Mutating an antibody Fv against NMB1653

The target is NMB1653, a UPF0237 protein from Neisseria meningitidis serogroup B. The site spans a loop, the helix that follows it and the neighbouring strands.

Target sequence: MNNSVITVIGKDRVGIVYDVSKILAENQINILNISQQLMDDFFTMIILVDTSKCSKSRQEVLDLFAEESKKLALDIRMQNEEIFQAMHRI

Starting Fv: VH: QVQLVQSGAEVKKPGASVKVSCKAFGYTFTSYLIHWVRQAPGQGLEWVGWIDPDNGETNYAQKFQGRVTMTRDTSISTAYMELSRLRSDDTAVYYCARSPRYMLTFSIWGQGTMVTVSS VL: DIQMTQSPSSVSASVGDRVTIACRASESVIIFANWYQQRPGKAPQLLIYATNILSSGVPSRFSGSGSGTDFTLTINSLQPEDFATYYCQQGFGTSVTFGGGTKLEIK

Residues are numbered sequentially along each chain, without an antibody numbering scheme. Every structure and binding change here is computed, not measured.

At the start, heavy L33, heavy W50 and light T94 surround V14 in the target's loop, while heavy R101 lies along D12 to V14. Heavy Y102 reaches target V17, Q36 and F43. The light chain covers the target's helix at V17, Y18 and S21, and a strand at I34. Each round mutates the best design so far, called the reference.

1. Where should heavy R101Q + light F92I rank against the starting reference? Far below it, by prediction. Heavy R101 forms a salt bridge with target D12, and light F92 rests against target Y18. Glutamine gives up the charge and isoleucine the aromatic ring, and the variant cannot be placed reliably on the target. Either loss could be responsible.

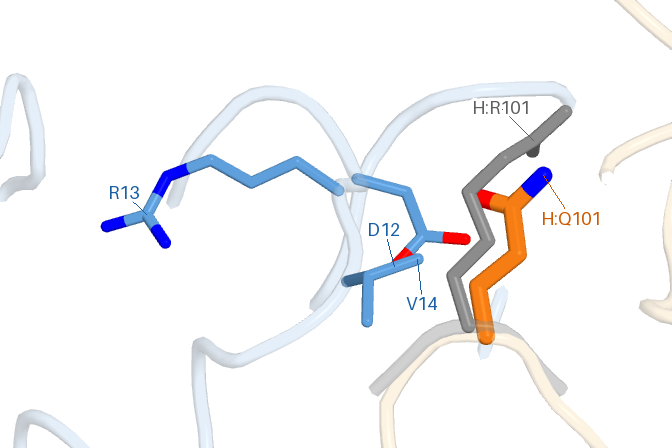
Heavy R101Q beside target D12, R13 and V14, with the old side chain gray, the new one orange and the target's residues blue. The close-ups each come from a single predicted structure, whose polar contacts are dashed; the discussion ignores those that don't recur across predictions.

2. Is heavy S31Y neutral for binding? Yes, it is predicted to be about neutral. The CDR-H1 serine only grazes target D12 and L38. Tyrosine leans on target D40, and light F92 picks up target K22, but these added contacts bring no evident benefit. The reference stays.

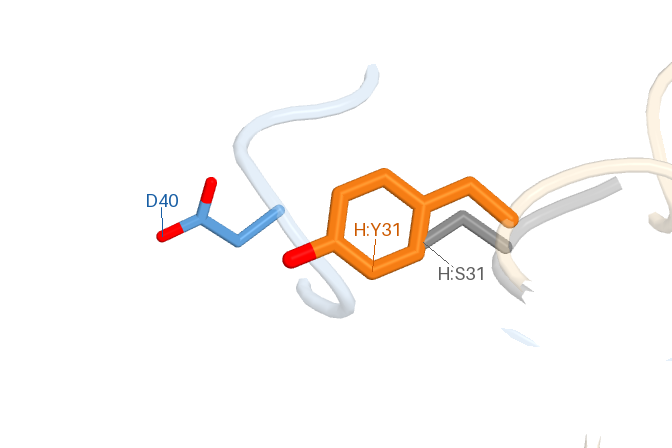
Heavy S31Y with target D40.

3. Would you expect light A50L + F92V to help the binder engage? No, modelled engagement seems unaffected. Leucine settles against target I34, which alanine hardly reaches, while light I31 lets go of it. Valine still meets target Y18, suggesting that the ring at light 92 is dispensable. Heavy R101 and Y102 gain backbone hydrogen bonds to the target, yet the ranking holds and neither mutation is kept.

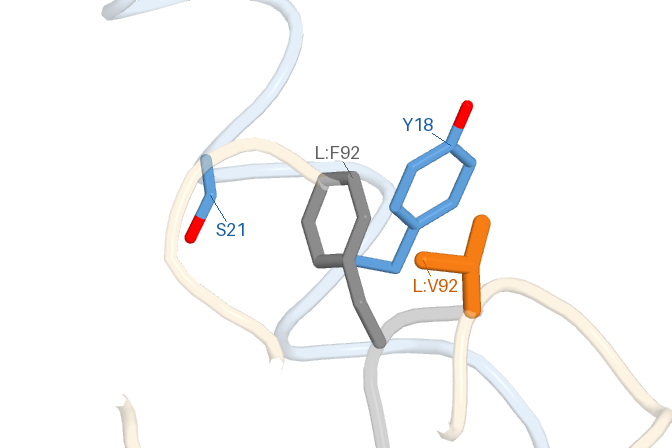
Light F92V with target Y18 and S21.

4. Does light V29S + F32L give a stronger binder, a weaker one or no change? A stronger binder, in the prediction. In CDR-L1, valine has no lasting contact, whereas serine touches target Y18 and hydrogen-bonds to it. Leucine only brushes target V17 and S21, where phenylalanine sits snugly. Light I31 moves from target I34 to S21, replacing light I30 there, and heavy Y102 gains target I16 and a backbone hydrogen bond with V17. The serine's bond plausibly helps, though the two mutations cannot be separated. This becomes the reference.

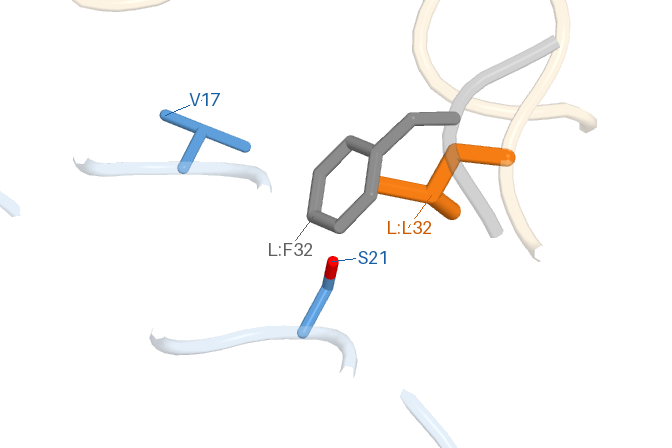
Light F32L with target V17 and S21, the old binder laid onto the new pose.

5. Should we prioritize light I31E + I53Y? No, predicted binding falls steeply. Light I31 lies against target S21 and A25, and light I53 against target I34. The variant docks differently, with glutamate hydrogen-bonding to target R77 and Q79 through backbone contacts, and tyrosine against target I9, F42 and D75. The original site may accommodate the charge or the bulk poorly.

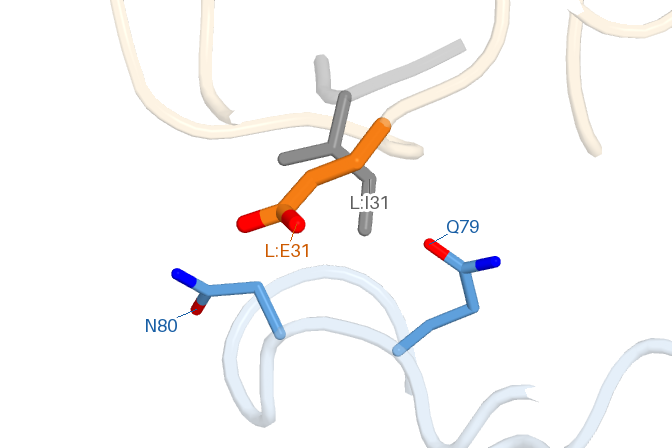
Light I31E with target Q79 and N80, the old binder laid onto the new pose.

6. How should heavy R101W + light I31L rank? Far below the reference in computed binding. Tryptophan cannot reproduce arginine's salt bridge to target D12, leucine reshapes the contact with target S21 and A25, and no dependable pose emerges. Both variants lacking heavy R101 fare badly, which points to the arginine, although each carries a second mutation.

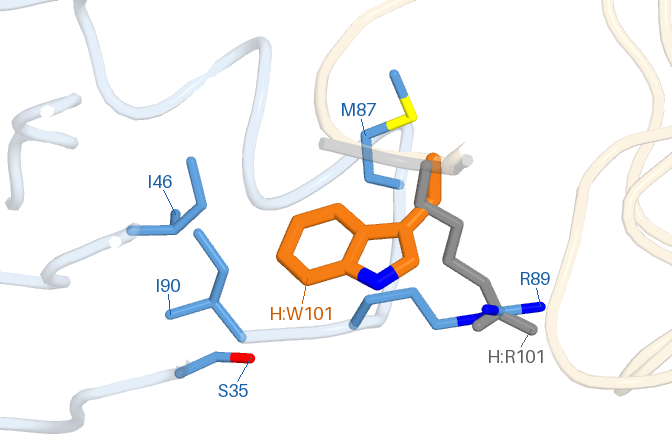
Heavy R101W with target S35, I46, M87, R89 and I90, the old binder laid onto the new pose.

7. Is heavy W50M + Y102M a neutral change? No, it is predicted to be severely detrimental. The tryptophan covers target V14, and the tyrosine fits among target I16, V17, Q36 and F43. With methionines, the binding arrangement becomes uncertain. Flexible chains probably substitute poorly for broad, rigid rings here, but we cannot tell which ring matters more.

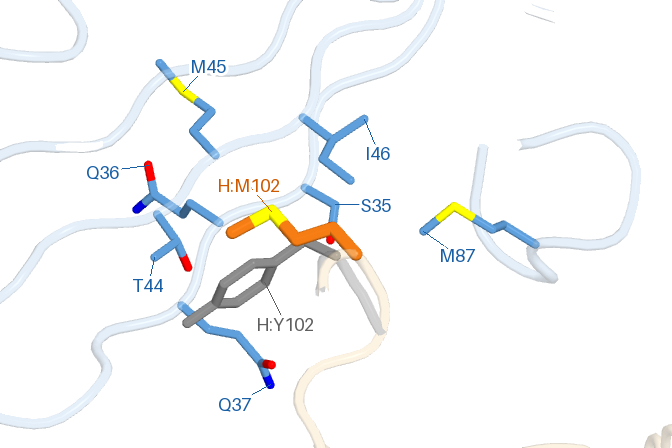
Heavy Y102M with target S35 to Q37, T44 to I46 and M87, the old binder laid onto the new pose.

8. Would you expect light L32R to help? No, it is expected to hinder engagement. Leucine makes only glancing contact with target V17 and S21. With arginine, the binder adopts another pose, where the new side chain hydrogen-bonds to target T7, touches I9 and pairs with D75, close to the like charge of R77. A long, charged residue seems ill suited to the original spot beside target V17.

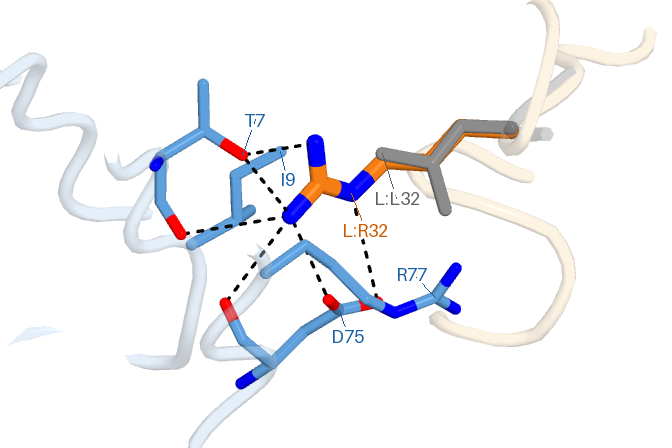
Light L32R with target T7, I9, D75 and R77, the old binder laid onto the new pose.

9. Which bin takes heavy D54K: stronger, weaker or unchanged? Slightly stronger, as modelled. The CDR-H2 aspartate has no consistent partner, while lysine forms a salt bridge with target D41. Offering a longer, positive side chain to an acidic loop residue likely explains the small gain. The mutation joins the reference.

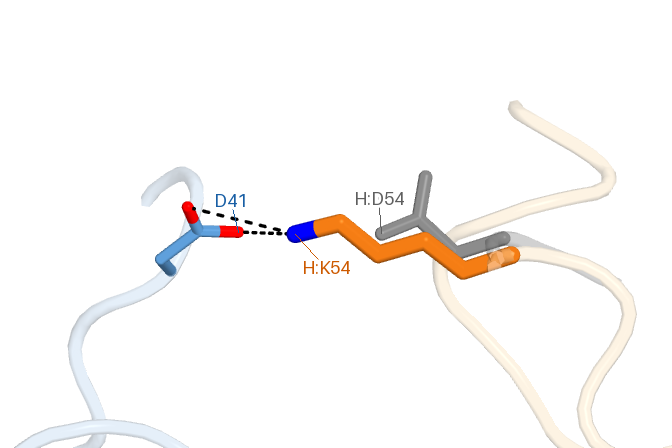
Heavy D54K with target D41.

10. Does light I53K + G91S deserve priority? Not particularly, since predicted binding is about the same. Lysine keeps isoleucine's contact with target I34 and adds hydrogen bonds to that residue's backbone and to target N33. Serine just skims target Y18, where glycine has no steady contact. The new bonds yield no net gain, and the reference stands.

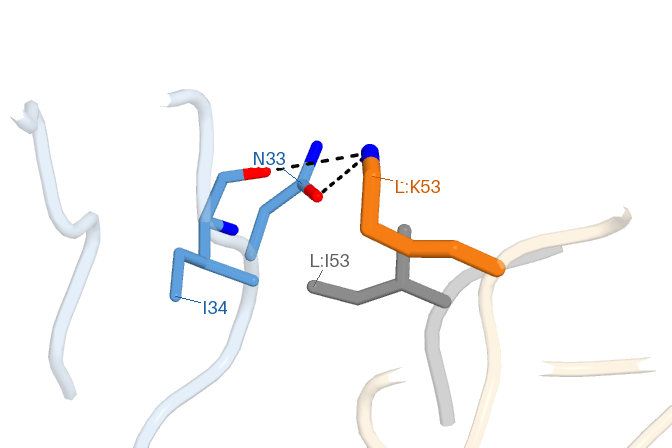
Light I53K with target N33 and I34.

11. Where does light I31V rank? Level with the reference in predicted binding. Valine is a carbon smaller but still meets target S21 and A25, so that carbon appears unnecessary. Contact with target I34 passes from light I53 to light Y49. The reference is unchanged.

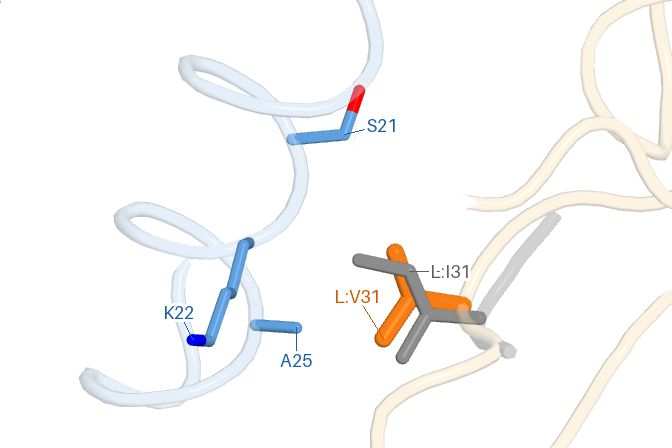
Light I31V with target S21, K22 and A25.

12. Is heavy M103F neutral? No, it is strongly detrimental to computed binding. Both side chains rest on target V17, and light I31 even gains a contact with the target's own I31. The contacts do not explain the drop. Perhaps a rigid ring fits this part of CDR-H3 less well than pliable methionine.

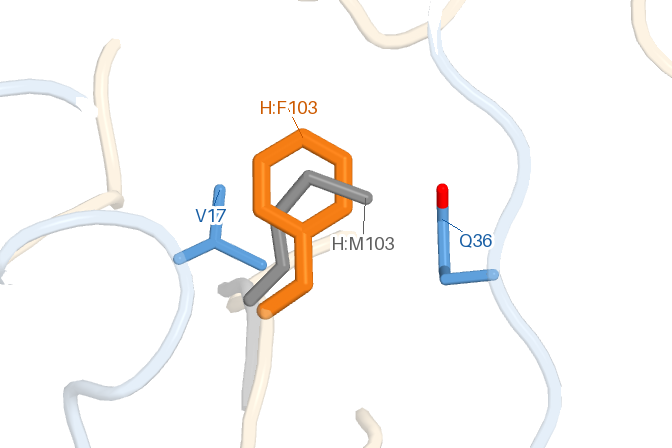
Heavy M103F with target V17 and Q36.

13. Should light N52S + F92L help the binder engage? No, predicted engagement hardly moves. Serine loses asparagine's faint touch on target L32. Leucine gives up target V17 but keeps phenylalanine's packing and backbone hydrogen bond with target Y18. Light E27 also bonds to Y18, while light I53 leaves target I34. Gains and losses may cancel, and the pair is set aside.

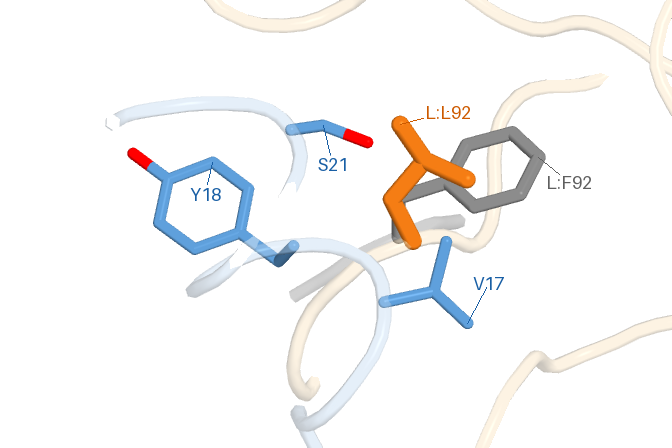
Light F92L with target V17, Y18 and S21.

14. Is light I31V + I53K stronger, weaker or unchanged? It is predicted to bind slightly more strongly. Valine keeps target A25 but loses S21. Lysine trades packing against target I34 for a hydrogen bond to its backbone, and light N52 bonds to the backbone of target L32. Polar contacts along this strand may supply the gain. Since neither mutation improves the ranking in its earlier round, the benefit may depend on the combination. Both are kept.

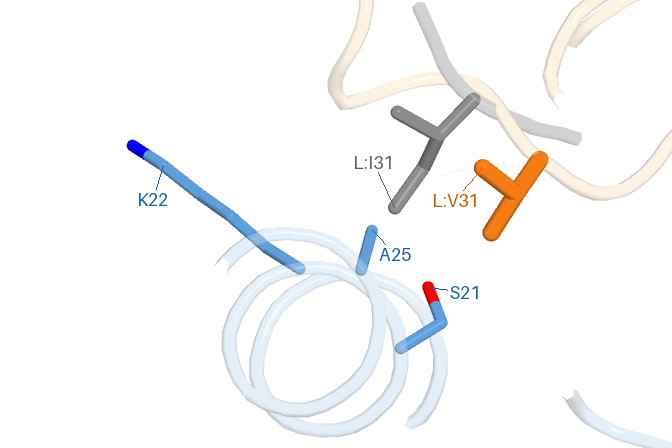
Light I31V with target S21, K22 and A25.

The best design carries heavy D54K and light V29S + I31V + F32L + I53K. Its predicted binding is far better than the start's, with moderate confidence in the modelled interface.

Final Fv: VH: QVQLVQSGAEVKKPGASVKVSCKAFGYTFTSYLIHWVRQAPGQGLEWVGWIDPKNGETNYAQKFQGRVTMTRDTSISTAYMELSRLRSDDTAVYYCARSPRYMLTFSIWGQGTMVTVSS VL: DIQMTQSPSSVSASVGDRVTIACRASESSIVLANWYQQRPGKAPQLLIYATNKLSSGVPSRFSGSGSGTDFTLTINSLQPEDFATYYCQQGFGTSVTFGGGTKLEIK

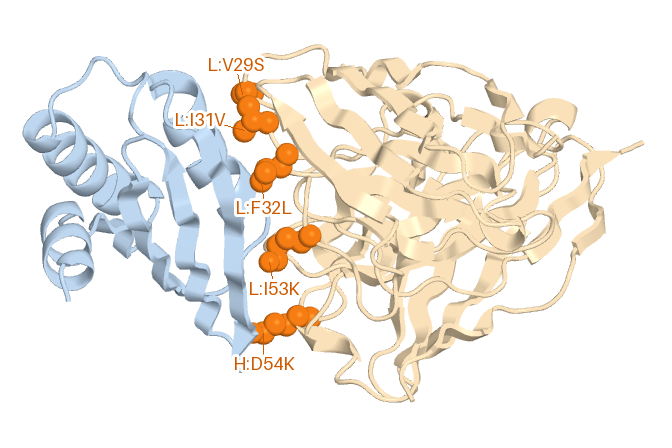
The whole final complex, with the target pale blue, the binder pale orange and side chains that differ from the start as orange spheres.

What, then, does this target want? The predictions favor a heavy-chain core with arginine at 101 against target D12, aromatic rings at 50 and 102 against target V14 and the patch around F43, and methionine at 103 on target V17. Of these, only the methionine is tested alone. Lysine at heavy 54 adds a little opposite target D41.

On the light chain, they favor serine at 29 near target Y18 together with leucine at 32, a compact hydrophobic residue at 31 against the helix, and hydrogen-bond donors at 52 and 53 along the strand. Light 92 appears to accept phenylalanine, leucine or valine. They argue against replacing the core arginine or both rings, phenylalanine at heavy 103, arginine at light 32, and glutamate at light 31 combined with tyrosine at light 53.